Engineer: An aspartate sits among largely nonpolar side chains at this site on a thioesterase domain-containing protein from Pseudomonadota.

The target sequence is: MAVESCENRHARLRLDVDHTHLSPGGTVSRPTMMLLADTAVYAAILSTMGAVVLSVTTNLNINFLRKPEPHRSLFGESKLMKVGKRLIVGKVIIYSEHDQEPVAHATCKYSIPPEPISSQDRC

The starting 64-residue minibinder is: ARIIIIKLPKKTIYKNIYYKVNRIIYIIKRIKYYSYRILKRLKKLFIKSFKSLFKSLYKFLIKA

Modelled complex:
């Protein structure tokens, strides 16, 4: 999985699909697309905020719109819709290589842990 | 000005990958039943994918 671009509140990831990403029936597995969506939002968070490595997914809602061709790369394109103190909401659209229509759409919520007084001193 | 993750130790980053993978696996389990063997394979795949993401992100952000 590779970053193609990242900037403030936006990221684009590429996933080169191999056999580990496929369901037994040879289609791209739903967990694979969920991973791509989650990581695309996470990349945008890191590109925007930097030091929030401990931010964690609390919710992921995904709509599977079309089946991607299993021999093509997938792209996750994320945008942060809200960047709050403890809550981040991101949107992801998943595209298949050479296809203009989305294969999935997701909304992802991240929680940023509160800043405990002593945790910053551990690094 | 957005490249602060390179200041964290690699051990801290990798430790957080395992924590983050456990969170996304938990979310996946709530949507659909998966056998223990399938979940174990997904966890390994996700850890590998996050490590690859950090390598790509690190390399990309340092060049900028």
């Amino acid at each position: 999985m590779a970053v193609e671009s990242c900037e403030n509140r936006h990221a684009r990831l590429r996933l080169d699909v191999d056999h580990t990403h496929l369901s037994p029936g040879g289609t791209v597995s739903r967990p694979t697309m969920m991973l791509l969506a989650d990581t695309a939002v996470y990349a945008a968070i890191l590109s925007t905020m930097g030091a929030v490595v401990l931010s964690v997914t609390t919710n992921l809602n995904i709509n599977f719109l079309r089946k991607p061709e299993p021999h093509r790369s997938l792209f996750g394109e994320s945008k942060l819709m809200k960047v709050g103190k403890r809550l981040i909401v991101g949107k992801v659209i998943i595209y298949s290589e050479h296809d203009q229509e989305p294969v999935a759409h997701a909304t992802c919520k991240y929680s940023i842990p509160p800043e405990p007084i002593s945790s910053q001193d551990r690094c | 000005a957005r490249i602060i993750i390179i200041k964290l130790p690699k051990k801290t980053i990798y430790k957080n990958i395992y924590y983050k993978v456990n969170r996304i696996i938990y979310i996946i389990k709530r949507i659909k039943y998966y056998s223990y063997r399938i979940l174990k394979r997904l966890k390994k795949l996700f850890i590998k994918s996050f490590k690859s993401l950090f390598k790509s992100l690190y390399k990309f952000l340092i060049k900028a």

How do they meet?

Analyst: All structures and outcomes here are computed, not measured. That aspartate, the target's Asp38, forms a salt bridge with Lys20 in the binder's second helix. The binder's third helix runs from the target's Pro31 past Leu35 and Tyr42 to its N-terminal strand.

Engineer: Each mutation goes into the template, the best design so far. Binder Leu42, in the third helix, rests on target Pro31. What does Leu42Gly do?

Analyst: It is predicted to be severely damaging, leaving no reliable pose. Glycine removes the side chain covering the proline ring and may also loosen the helix.

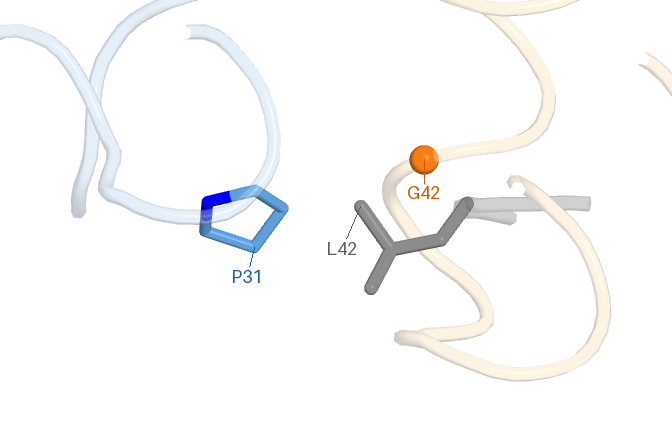
Leu42Gly beside target Pro31, with the old side chain gray, the new one orange and target residues blue. Here and below, any dashes link polar atoms that lie close in one sampled model; the text goes by what most predictions agree on, which may be fewer bonds.

Engineer: And Leu42Asp, against the same proline?

Analyst: That ranks far worse, with no dependable placement. A carboxylate probably pays to shed water beside a ring that offers no hydrogen bond in return.

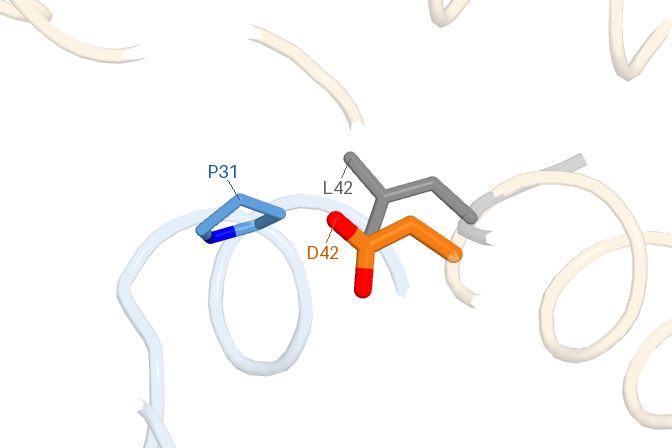
Leu42Asp beside target Pro31.

Engineer: Binder Tyr19, in the second helix, touches target Val56, while Ser49, in the third, grazes target Met1 and Leu35. What about Tyr19Trp with Ser49Trp?

Analyst: The calculation disfavors the pair. Trp19 keeps Val56, and Trp49 reaches the target's Met1, Leu15, Thr32, Leu35, Leu36 and Thr39, hydrogen bonding to the last. Binder Phe46 loses Pro31, however. The bulk may disturb neighboring packing, though neither mutation can be blamed alone.

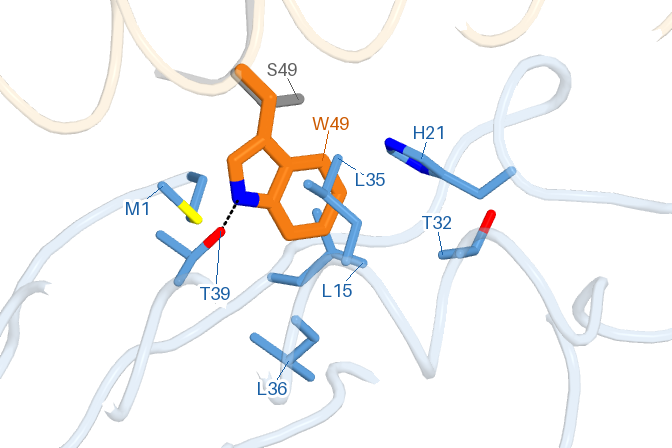
Ser49Trp among target Met1, Leu15, Thr32, Leu35, Leu36 and Thr39.

Engineer: Leu45, in the binder's third helix, lies against target Thr20 and His21. How does Leu45Met fare?

Analyst: It is predicted to improve binding and becomes the template. Methionine keeps both partners and adds target Leu35, plausibly because its flexible, unbranched chain reaches farther.

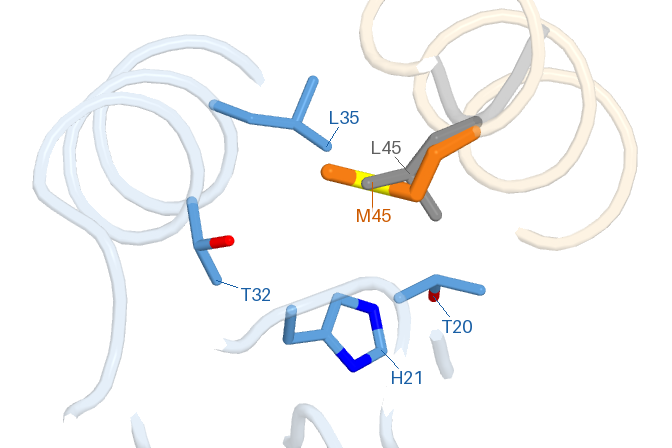
Leu45Met with target Thr20, His21 and Leu35.

Engineer: Along that helix, Phe54 contacts target Tyr42. Ser56 touches target Ala2 and Val3 and hydrogen bonds to the Val3 backbone. What of Phe54Leu with Ser56Leu?

Analyst: The design is strongly disfavored, and its position on the target is uncertain. It gives up both an aromatic ring and a hydrogen-bonding hydroxyl, and either loss could matter.

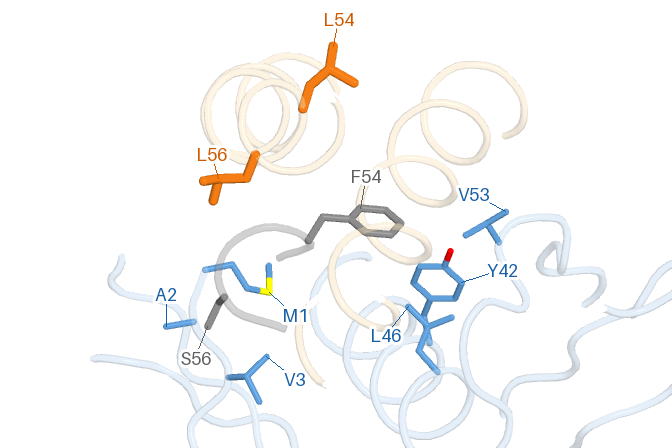
Phe54Leu and Ser56Leu overlaid on the template's pose, near target Ala2, Val3 and Tyr42.

Engineer: Take Ile4Thr, Ile6Val, Ser52Gln and Leu57Arg together. In the binder's first helix, Ile4 brushes target Gly50 and Ile6 has no consistent partner. In the third, Ser52 hydrogen bonds to the target's Met1 backbone, and Leu57 meets its Val3 and Leu46.

Analyst: This ranks much worse and yields no trustworthy complex. Placing arginine's charge between nonpolar residues is a plausible cause, but the mutations are not separated.

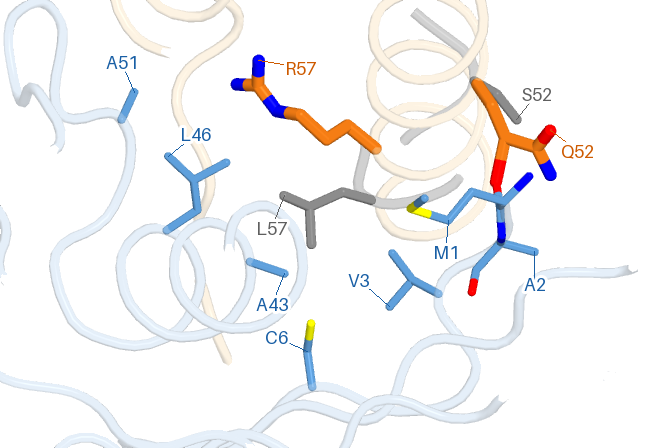
Leu57Arg and Ser52Gln near target Met1, Val3 and Leu46.

Engineer: Phe46, in the binder's third helix, spans target Pro31 and Leu35. What happens with Phe46Ile?

Analyst: It is predicted to impair binding. Isoleucine retains only Leu35. Binder Met45 loses Leu35 and Phe50 loses target Thr39, although Lys20 gains target Tyr110. The shorter side chain seems unable to bridge the patch as the ring does.

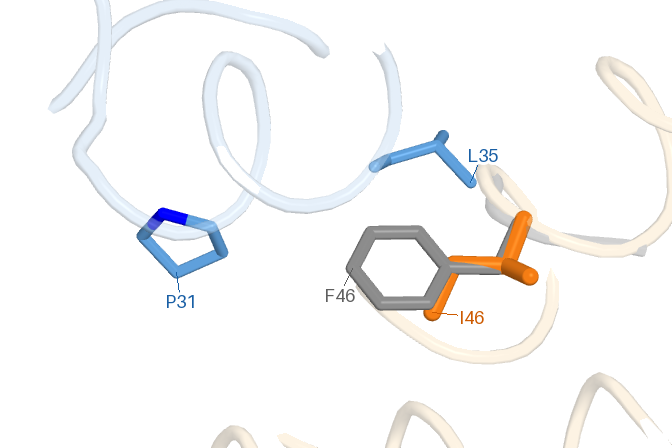
Phe46Ile with target Pro31 and Leu35.

Engineer: And Phe46Ser, facing those same residues?

Analyst: The predicted damage is large, and no convincing pose emerges. Serine lacks even isoleucine's nonpolar bulk, suggesting that both size and hydrophobicity count here.

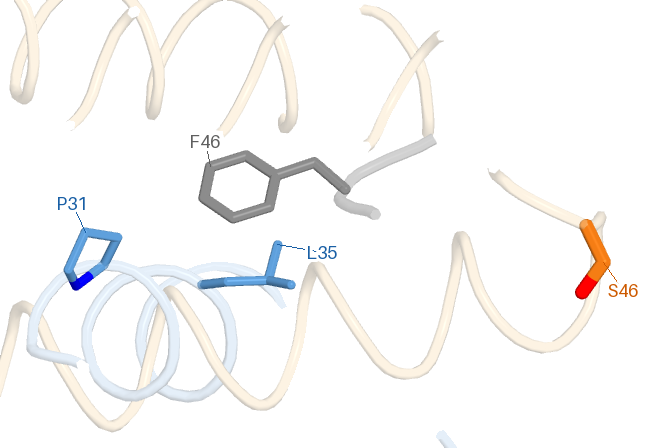
Phe46Ser overlaid on the template's pose, beside target Pro31 and Leu35.

Engineer: What about Phe54Asn alone, where the binder's ring meets target Tyr42?

Analyst: It ranks worse. Asparagine only skims the tyrosine, and binder Met45 again loses target Leu35. A small amide is probably a poor substitute for ring against ring.

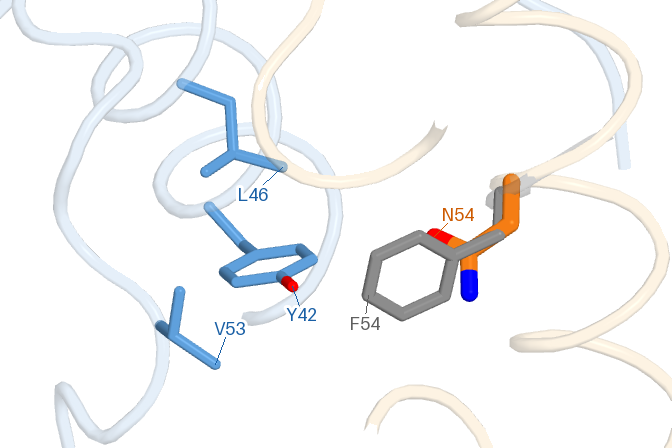
Phe54Asn near target Tyr42, Leu46 and Val53.

Engineer: Back at the binder leucine on target Pro31, what does Leu42Lys give?

Analyst: It is heavily disfavored, with no settled binding arrangement. Since both charges fare badly, the position likely needs a nonpolar surface.

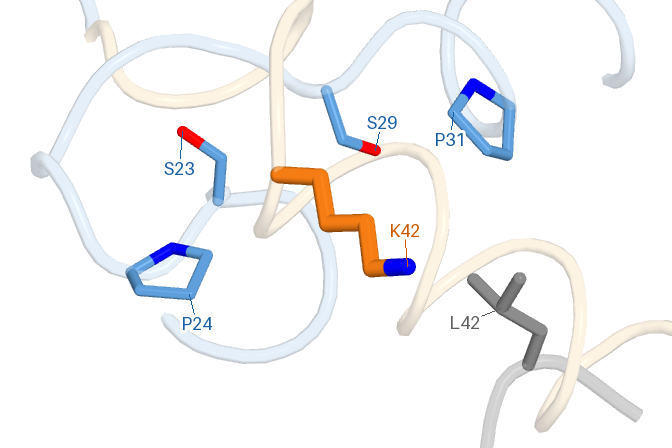
Leu42Lys overlaid on the template's pose, near target Ser29 and Pro31.

Engineer: Ile24, in the binder's second helix, touches target Asp38. How about Ile24Leu?

Analyst: That is predicted to be advantageous and is carried forward. Leucine keeps Asp38 and adds target Leu35. Binder Ile5 also gains target Gly50, and Lys20 a hydrogen bond to target Thr57. Branching farther from the backbone may improve the fit, and generally suits helices.

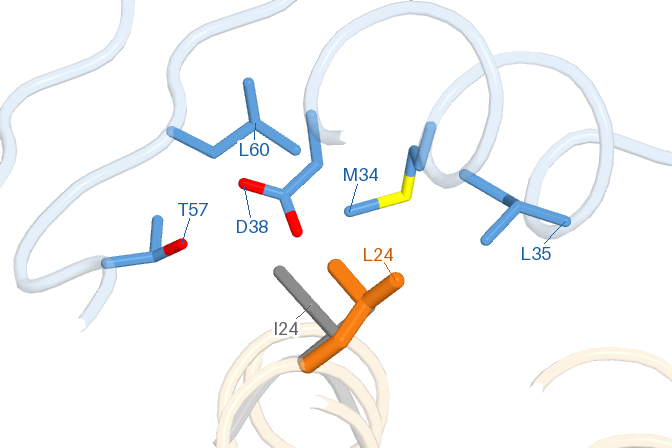
Ile24Leu with target Leu35 and Asp38.

Engineer: In this template, binder Tyr19 has no persistent target contact. What does Tyr19Arg change?

Analyst: It is predicted to be tolerated, ranking about level, so the template stays. Arginine grazes target Leu54 and Val56, while binder Asn16 loses Leu54. The position is probably exposed enough to accept a charge.

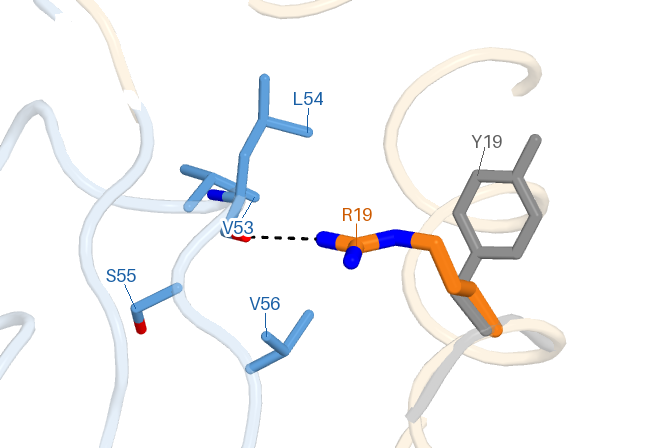
Tyr19Arg near target Leu54 and Val56.

Engineer: Consider Ala1Ser, Ile4Asp, Ser49Gly and Phe60Tyr together. Binder Ala1 has no regular partner, Ile4 now touches target Asp121, and Ser49 meets target Leu35. Phe60, late in the third helix, lies along the target strand from Val3 to Cys6.

Analyst: The calculation favors the set, making it the template. Tyr60 keeps target Val3, Ser5 and Cys6 and hydrogen bonds to the Cys6 backbone. Asp4 meets target Ala51, Ser1 brushes target Gly50, and Gly49 skims target Met1 and Leu35. Binder Ile27 gains target Leu60, but Lys20 loses its hydrogen bond to Tyr110, Leu24 loses Asp38, and Met45 loses Leu35. The new backbone bond may help, though its share is not isolated.

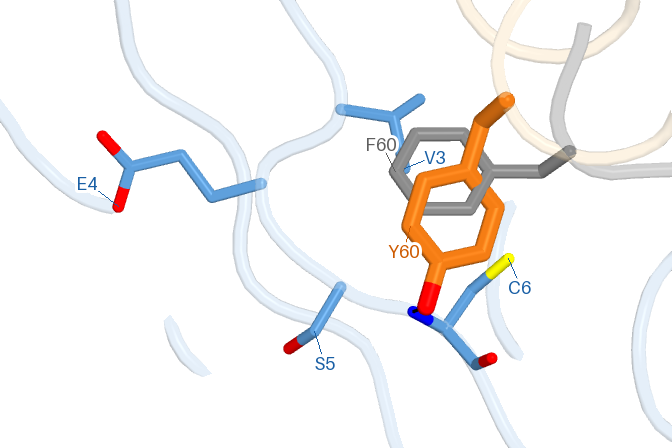
Phe60Tyr along target Val3, Glu4, Ser5 and Cys6.

Engineer: Binder Leu42 still sits on target Pro31. What about Leu42Tyr?

Analyst: It ranks about the same, and leucine stays. Tyrosine contacts Pro31 and adds target Ser29. Its ring presumably supplies the nonpolar cover that glycine and the charged residues cannot.

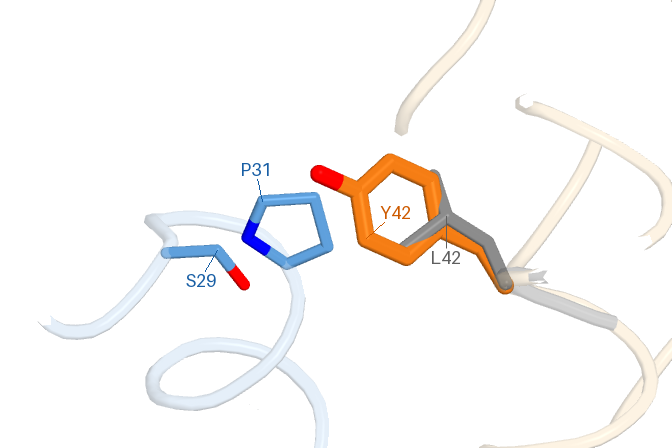
Leu42Tyr with target Ser29 and Pro31.

Engineer: Binder Arg2, in the first helix, has no stable contact. Asn16, in the second, hydrogen bonds to target Tyr42 and touches target Leu54. How do Arg2Ile and Asn16Ala fare together?

Analyst: They are predicted to improve binding and both enter the template. Ile2 lies against target Leu46 and Ser47, and Ala16 against target Val53. Binder Lys20 regains Tyr110 and Ile5 trades Gly50 for Ala51, while Phe54 and Leu57 lose target Leu46. Nonpolar side chains may suit this greasy edge, but the credit belongs to the pair.

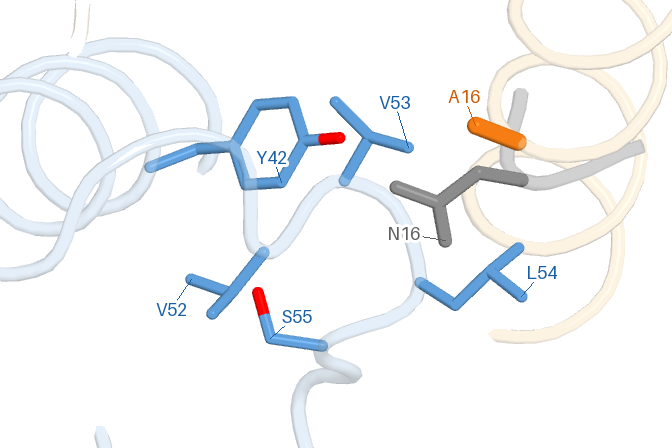
Asn16Ala near target Tyr42, Val53 and Leu54.

Engineer: And Leu42Tyr on this template, where the leucine again meets target Pro31?

Analyst: It is again predicted to be tolerated without gain, and is not kept. Tyrosine touches target Ser29 and Pro31, while binder Tyr19, Tyr34 and Ser56 lose packing on Val56, Pro31 and Val3, respectively. The contacts do not explain why the ranking holds.

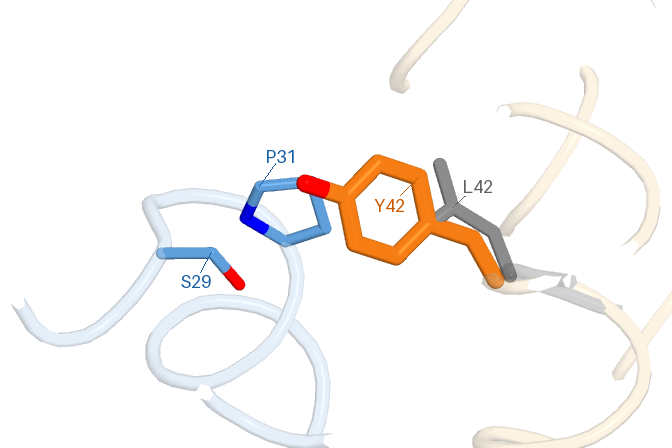
Leu42Tyr on the updated template, with target Ser29 and Pro31.

Engineer: Which design is best overall?

Analyst: The one carrying Ala1Ser, Arg2Ile, Ile4Asp, Asn16Ala, Ile24Leu, Leu45Met, Ser49Gly and Phe60Tyr. It ranks far better than the start, with a confidently predicted interface.

Its sequence is: SIIDIIKLPKKTIYKAIYYKVNRLIYIIKRIKYYSYRILKRLKKMFIKGFKSLFKSLYKYLIKA

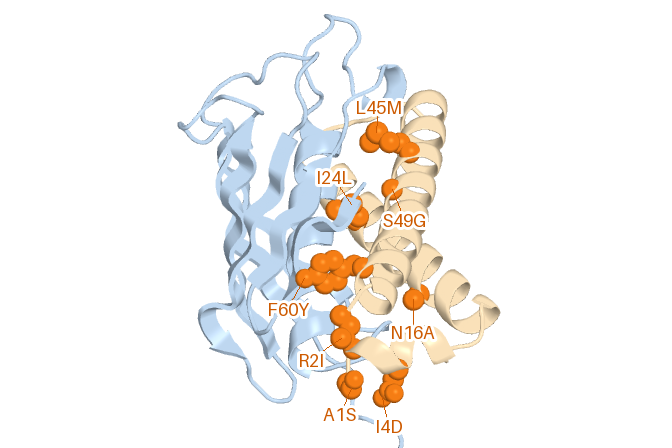
The final complex, with the target pale blue, the binder pale orange and side chains that differ from the start as orange spheres.

Engineer: What does this target want from a binder?

Analyst: The predictions favor nonpolar cover over the target's Pro31, Leu35 and Tyr42. On the binder, that means leucine or tyrosine at 42, phenylalanine at 46 and 54, and leucine at 24, with methionine at 45 beside target His21. Ile2 and Ala16 are favored as a pair along the target's Leu46 and Val53 edge.

Polar groups have specific partners in the model. Binder Lys20 pairs with target Asp38, though it is never varied, and Ser52, Ser56 and Tyr60 hydrogen bond to the target's N-terminal backbone.

The calculation disfavors glycine or charge at binder position 42, isoleucine or serine at 46, and asparagine at 54. It also argues, only from combined mutations, against tryptophan at 49, leucine at 56 and arginine at 57.